# Shaping a minibinder for a Cytophagales PH domain-containing protein

The target, a PH domain-containing protein from Cytophagales (possibly just one domain of it): MEKRWVDKIYTFLVDAEGQPVSKKFDLDKNVKVVHGIVMSSDKPNLLFYRGSQRIELSGEELYPEDFESKMFMSGLAVPPDQKYKSLGNGVVAGNGELKIQFKDTHNPNAAFSAYKVIIGLLCEMK

The starting binder, 72 residues long: QTIIELIKEHFEAMQPFINRILERRGDGDDGDDDDDDDNEISPKELKKIYKNNEKNFRQFMKEEEEKEKKKH

The predicted pose of the binder on its target:
């Protein structure tokens, strides 16, 4: 029996240079396993140069503080269903939460202006 | 691969990916559907972000082309 796949998209605003942004998103209760993660922005150059975050999913730290957002930004060479950075065998969602502790850091290649960050999860549904 | 090429490839890859997501959620949110118990972005907000993404991408590419001209 084939798995059911759903894209879940969350967003937050970065409107202050250098201040951390803490966000919590409650996962849909029908999510069984999260298999992938991708990041994007309305200003992709700012996210690429300036963004880093700690990511927790259902109480587990997936990526430590200062993990660079660019590591989650997929390119054209990857087919659409494979744009996500793999989480290996997946992370069991339970009734869990996606927690993001995002940090905008000065970078001379991308002067600060307010930007929105998008986080996408590739979810296996129950 | 240069960093500029990576950012360009990311922009170009994400446009069809997001369009697929928007098509799957339906054409419009009539504003009365607030069944968002997982805090997911609304289709209207996602569309707005990617309208701005296109504008900002064009500006980014213009600026990077000018930087390359100055390095020659």
């Amino acid at each position: 029996m084939e798995k059911r796949w759903v894209d879940k998209i969350y967003t937050f605003l970065v409107d202050a240079e250098g201040q951390p942004v803490s966000k919590k998103f409650d996962l849909d209760k029908n999510v069984k396993v999260v298999h992938g993660i991708v990041m994007s922005s309305d200003k992709p150059n700012l996210l690429f140069y300036r963004g880093s975050q700690r990511i927790e999913l259902s109480g587990e730290e997936l990526y430590p503080e200062d993990f660079e957002s660019k590591m989650f930004m997929s390119g054209l060479a990857v087919p659409p269903d494979q744009k996500y950075k793999s989480l290996g065998n997946g992370v069991v969602a339970g009734n869990g939460e996606l927690k993001i502790q995002f940090k905008d850091t000065h970078n001379p290649n991308a002067a600060f202006s307010a930007y929105k960050v998008i986080i996408g999860l590739l979810c296996e549904m129950k | 691969q240069t960093i500029i090429e990576l950012i360009k490839e990311h922009f170009e890859a994400m446009q069809p990916f997001i369009n697929r997501i928007l098509e799957r959620r339906g054409d419009g949110d009539d504003g009365d559907d607030d069944d968002d118990d997982d805090n997911e972005i609304s289709p209207k907000e996602l569309k707005k972000i990617y309208k701005n993404n296109e504008k900002n991408f064009r500006q980014f590419m213009k600026e990077e082309e000018e930087k390359e001209k100055k390095k020659h």

The target's site spans strands bearing D7 to T11, V38 to S41, K116 and I118, a helical patch at P44, N45, F48 and Y49, and loop residues between M73 and Y84. The binder meets it with helices 1 and 3 and an acidic loop. All structures and binding effects here are computed estimates that experiments would need to confirm.

Each trial modifies the reference, meaning the best design so far. Target residues are marked as such, and all others are the binder's.

## Trial 1

In helix 3, E45 forms a salt bridge with target K116, and I49 rests against target D42, K116 and I118. What is the expected binding outcome of E45->M with I49->G?

Prediction: Probably greatly diminished binding. The binder cannot be placed reliably. Methionine removes a charge, while glycine removes a side chain and tends to loosen helices, so either could be responsible.

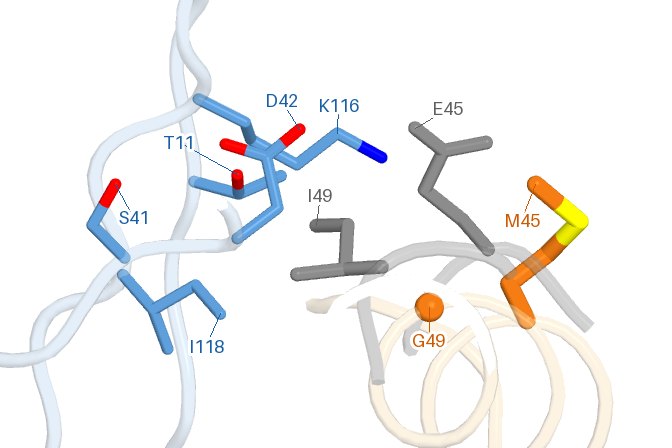
I49->G and E45->M near target D42, K116 and I118, with old side chains gray, new ones orange and target residues blue. These views use one predicted model apiece and draw its polar contacts as dashes; a bond that most other predictions lack is treated as absent in the text.

## Trial 2

Loop residue N39 touches target F25 and hydrogen-bonds to the backbone of target D26, while E45 pairs with target K116. N39->M with E45->L would impair recognition: true?

Prediction: True, recognition would be impaired. M39 only grazes target Y10 and F25, as L45 does target T11 and K116. Trading polar bonds for so little hydrophobic contact is probably a poor exchange.

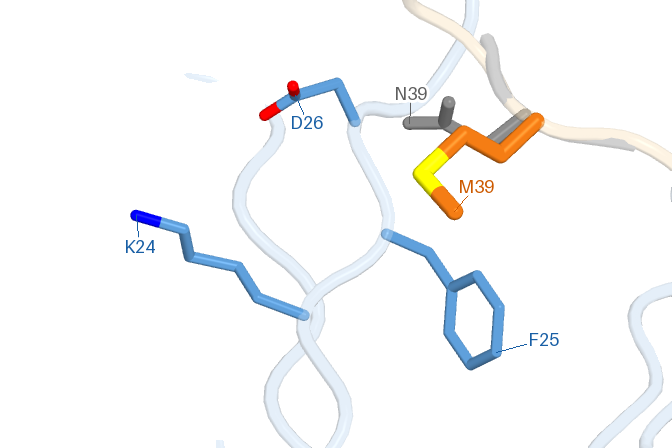
N39->M beside target K24, F25 and D26.

## Trial 3

Loop residue E40 lies along target K8 to Y10, making a salt bridge and a hydrogen bond, and I49 meets target D42, K116 and I118. Do E40->W and I49->Q make the association less stable?

Prediction: Yes, much less stable. No dependable bound arrangement emerges. Tryptophan may fit poorly along the strand, or polar glutamine may replace isoleucine's packing badly.

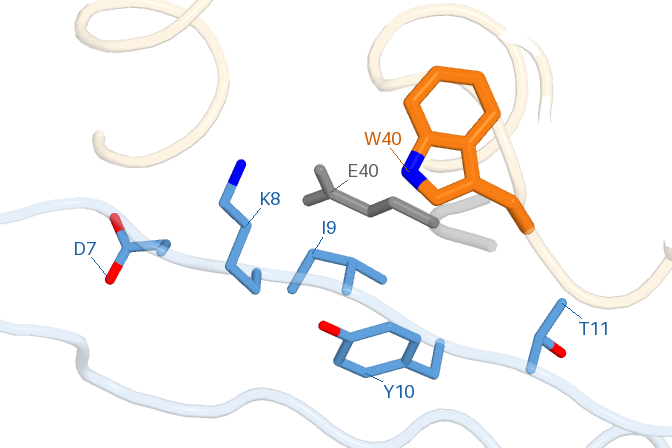
E40->W beside target K8, I9 and Y10.

## Trial 4

A13 in helix 1 touches target G75, L76 and K83. Loop residue D38 pairs with target K8 but sits near the similarly charged target D28. What should we expect from A13->F with D38->R?

Prediction: Probably unchanged binding, so the reference stays. F13 meets target S74 and K83, while R38 finds no lasting partner. Losing an attraction and a repulsion together may roughly cancel out.

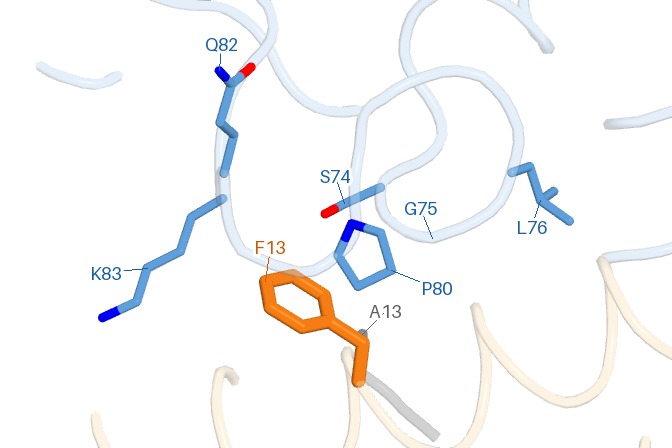
A13->F among target S74, G75, L76 and K83.

## Trial 5

N39 and E40 hydrogen-bond to the backbone at target D26 and I9, respectively. N39->K with E40->D would impair recognition: true?

Prediction: True, recognition would suffer. K39 merely brushes target Y10 and D26, though D40 keeps the salt bridge with target K8. Both hydrogen bonds disappear, which may loosen the loop's hold.

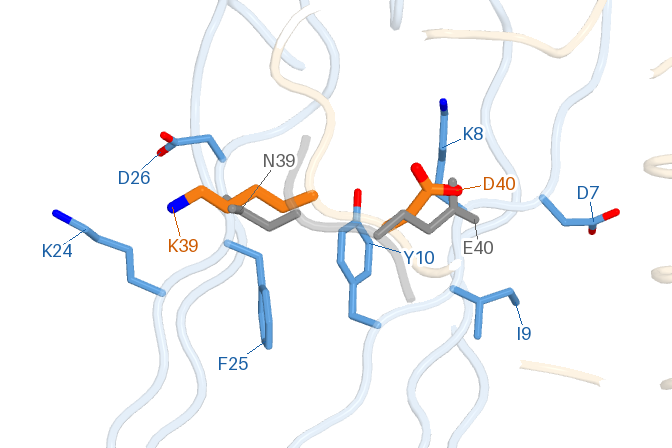
E40->D and N39->K near target K8, I9, Y10 and D26.

## Trial 6

In helix 1, I7 nestles against target N45, F48 and Y49, while R25 skims target D7 and I9. Do I7->R and R25->G destabilize the association?

Prediction: Yes, it becomes less stable. R7 hydrogen-bonds to target N45, G25 has no consistent contact, and the binder shifts. Positions 3 and 7 both leave target F48 and Y49, suggesting that these rings prefer hydrophobic partners.

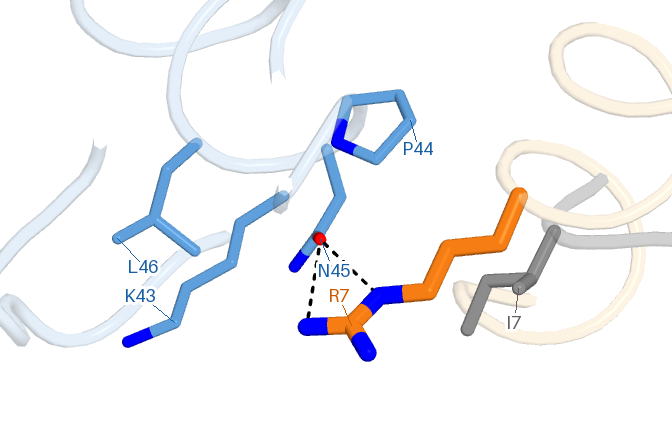
I7->R near target P44 and N45, with the old binder overlaid on the new pose.

## Trial 7

F17 in helix 1 leans on target K83 and Y84, and E45 pairs with target K116. How is binding expected to respond to F17->Y with E45->P?

Prediction: It probably weakens sharply. The binder's placement becomes uncertain. Proline cannot form the salt bridge and may distort helix 3, although tyrosine's added hydroxyl could also contribute.

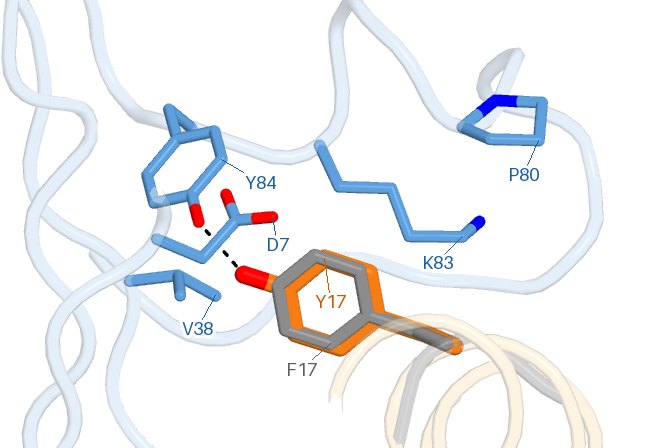
F17->Y among target V38, P80, K83 and Y84.

## Trial 8

A13 contacts target G75, L76 and K83, while N52 in helix 3 just reaches target D42. A13->Q with N52->L would impair recognition: true?

Prediction: Not true; recognition stays steady, and neither change is kept. Q13 hydrogen-bonds to target K83, and L52 remains peripheral. Position 13 seems to accommodate larger side chains without clear benefit.

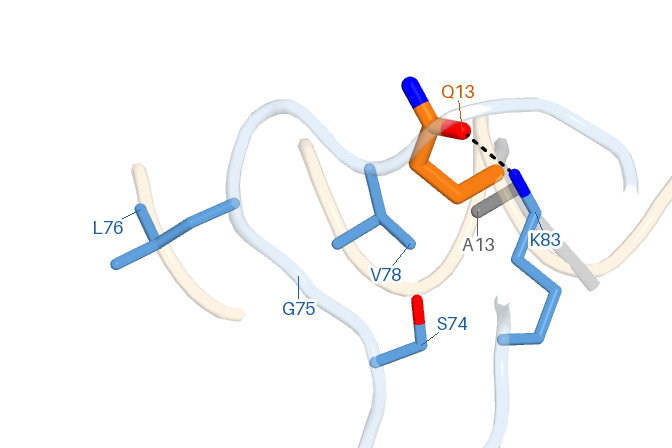
A13->Q near target G75, L76 and K83.

## Trial 9

H10 in helix 1 touches target M73 and hydrogen-bonds to target S40 and the backbone of target S74. F60 in helix 3 rests on target N45. Do H10->E and F60->Y make the association less stable?

Prediction: No, it becomes more stable, and this design is the new reference. E10 stays against target M73 and forms a salt bridge with target K83, while Y60 still meets target N45. The new charge pair is a plausible explanation, but tyrosine may share the credit.

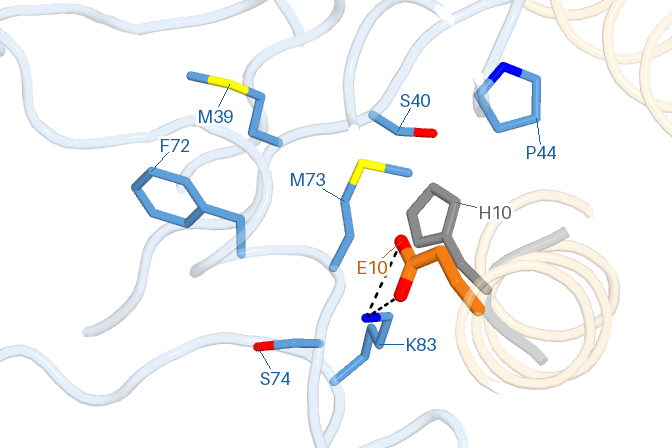
H10->E among target S40, M73, S74 and K83.

## Trial 10

E40 runs along target K8 to Y10, and I49 sits against target D42, K116 and I118. What is the expected outcome of E40->D with I49->Y?

Prediction: Probably greatly improved binding, and both changes enter the reference. Binder Y49 keeps isoleucine's partners and adds hydrogen bonds to the backbone of target S41 and D42. D40 touches target K8 without a salt bridge and bonds to the backbone of target I9.

Tyrosine's ring and hydroxyl seem suited to this partly polar patch, offering packing that glycine and glutamine may lack. Its effect is not isolated, however, and E10 and R25 also gain hydrogen bonds.

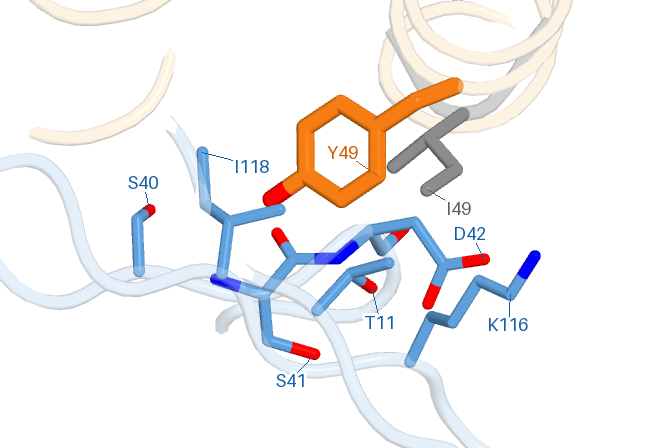
I49->Y among target S41, D42, K116 and I118.

## Trial 11

In helix 1, I3 contacts target F48 and Y49, and P16 touches target P80. I3->P with P16->A would impair recognition: true?

Prediction: Not true; recognition holds steady, and the reference stands. P3 still reaches target F48, and A16 target P80. Small nonpolar side chains apparently suffice here.

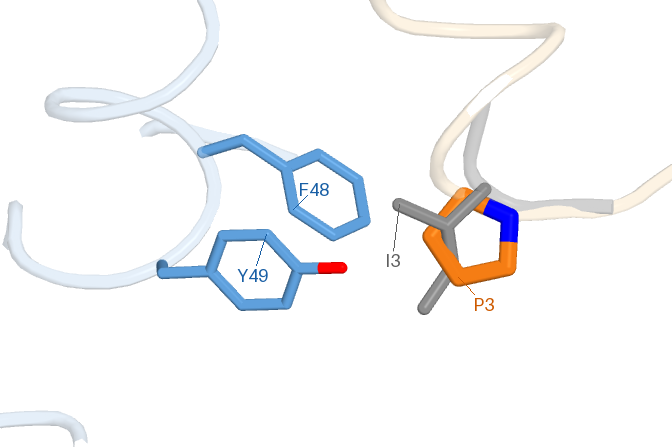
I3->P beside target F48 and Y49.

## Trial 12

I21 in helix 1 lies against target D7 and I9, while D38 now lacks a regular partner. Do I21->V and D38->P destabilize the association?

Prediction: No, stability is about the same, and neither is adopted. V21 retains only target D7, and P38 stays unengaged. Valine probably preserves enough of isoleucine's branched shape.

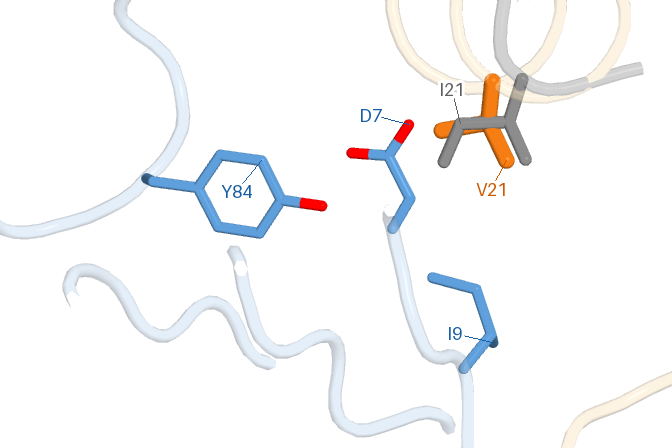
I21->V near target D7, I9 and Y84.

## Trial 13

M14 in helix 1 fits against target S40 and K83, and Y60 against target N45. What should we expect from M14->L with Y60->W?

Prediction: Probably much weaker binding. L14 only skims target S40 to D42, and E10 loses its bond to target S40, while W60 still meets target N45. Branched leucine may fit worse than flexible methionine, or losing tyrosine may be costly.

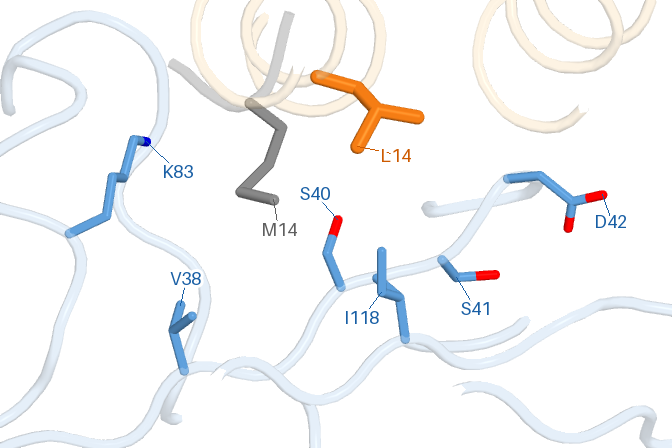
M14->L near target S40, S41, D42 and K83.

## Trial 14

I21 touches target D7 and I9, and Y60 touches target N45. I21->K with Y60->N would impair recognition: true?

Prediction: True, and severely. No trustworthy binding geometry is found. Lysine's charge may be unwelcome beside target I9 despite the nearby aspartate, and asparagine gives up an aromatic surface.

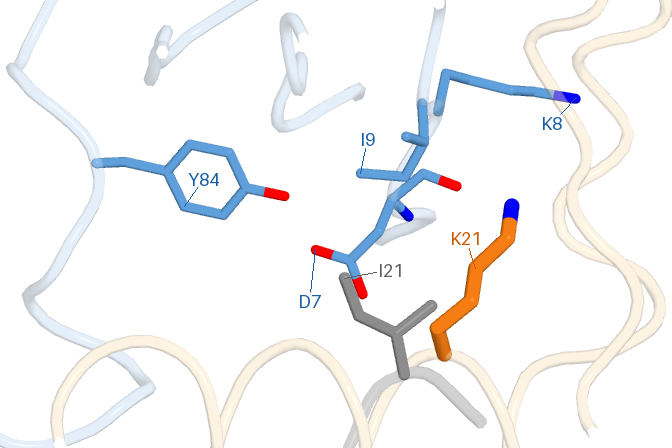
I21->K near target D7 and I9, with the variant overlaid on the reference pose.

## Trial 15

R24 in helix 1 forms a salt bridge with target D7, and Y60 lies on target N45. Do R24->G and Y60->A make the association less stable?

Prediction: Yes, far less stable. G24 makes no lasting contact, while A60 touches target P44 and N45. The lost salt bridge, a more flexible helix and the missing ring are all possible causes.

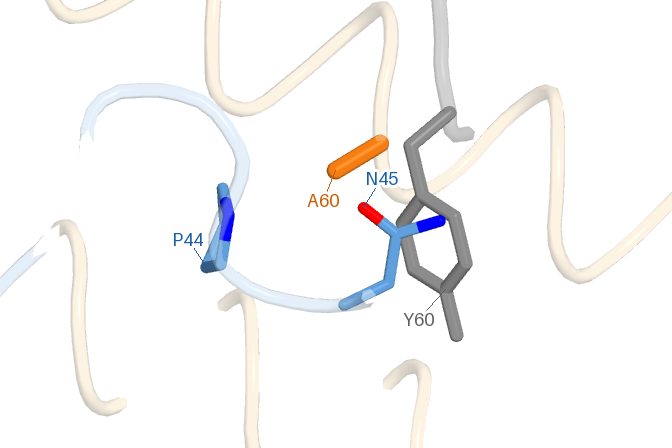
Y60->A beside target P44 and N45.

## Trial 16

R25 hydrogen-bonds to the backbone of target D7, and Y60 contacts target N45. What is the expected outcome of R25->W with Y60->F?

Prediction: Probably greatly diminished binding. W25 keeps the hydrogen bond and adds contact with target I9, and F60 stays on target N45. These contacts do not explain the drop, though L6, I7 and A13 lose some packing elsewhere.

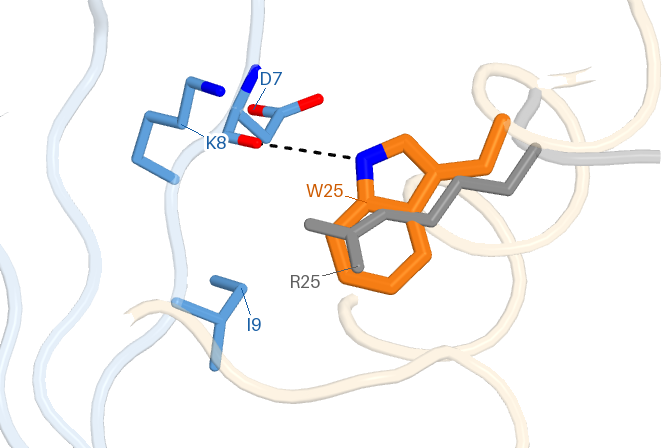
R25->W beside target D7, K8 and I9.

## Trial 17

I3 meets target F48 and Y49, while F17 sits among target V38, P80, K83 and Y84. I3->P with F17->M would impair recognition: true?

Prediction: Not true; recognition stays level, and the reference is retained. P3 touches both rings, and M17 keeps target K83 and Y84. A flexible hydrophobic chain seems able to stand in for phenylalanine.

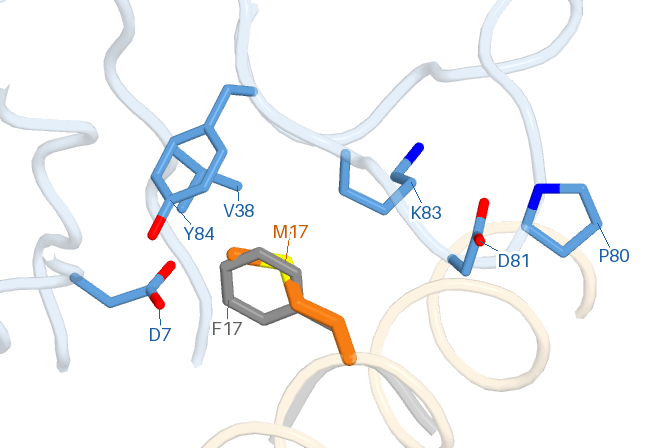
F17->M among target V38, P80, K83 and Y84.

## Trial 18

R25 bonds to the backbone of target D7. Loop residue I41 pairs backbone to backbone with target I9 and rests against target I9 and T11. Do R25->H and I41->L destabilize the association?

Prediction: Yes, it becomes much less stable. Yet L41 keeps those contacts, and H25 bonds to target D7 and touches target V6. The cost may be indirect, since E10, D40 and E45 lose their bonds to target S40, I9 and K116, respectively.

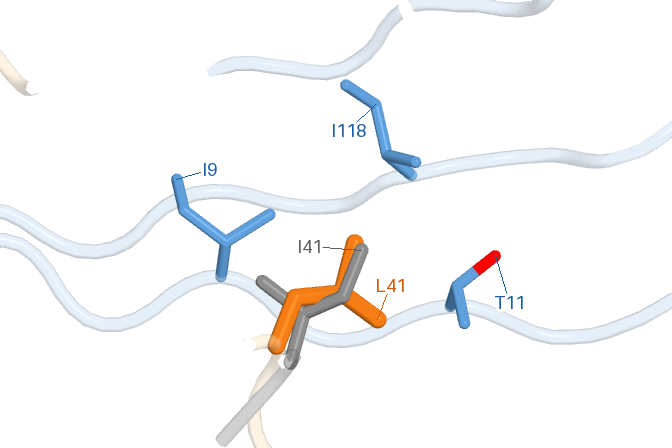
I41->L near target I9, T11 and I118.

## What this target wants

The best design comes from trial 10 and carries H10->E, E40->D, I49->Y and F60->Y. Its interface is modelled with confidence, and its predicted binding is far better than the starting design's.

Its sequence: QTIIELIKEEFEAMQPFINRILERRGDGDDGDDDDDDDNDISPKELKKYYKNNEKNFRQYMKEEEEKEKKKH

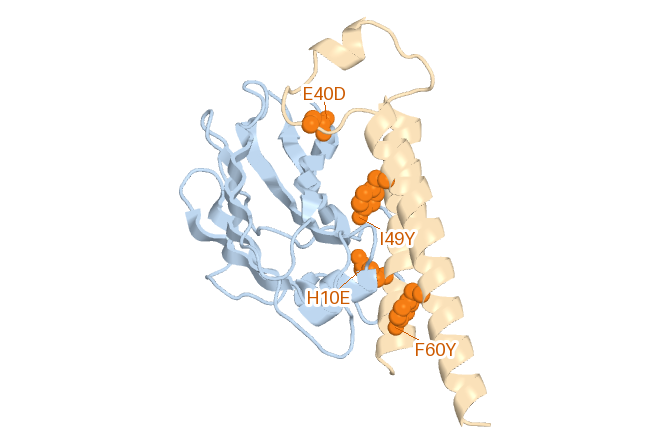
The final complex, with the target pale blue, the binder pale orange and side chains that differ from the start as orange spheres.

Because changes came in pairs, preferences at single positions are inferences. The predictions favor glutamate at binder position 10, reaching target S40 and K83, and tyrosine at 49, combining packing with hydrogen bonds to the target backbone. They also favor tyrosine at 60, beside target N45: every pair that replaced it fared far worse.

Around these, the predictions favor hydrophobic I7 against the helical patch, flexible M14 by target S40, and branched I21 and I41 beside target I9. Polar support comes from N39 and D40 bonding to the target backbone, R24 and R25 engaging target D7, and E45 pairing with target K116.

Positions 3, 13, 16, 38 and 52 look tolerant, as do methionine at 17 and valine at 21. The predictions argue against glycine or proline at helical salt bridges, positive charges at 7 or 21, and assuming that leucine is a harmless substitute at 14 or 41.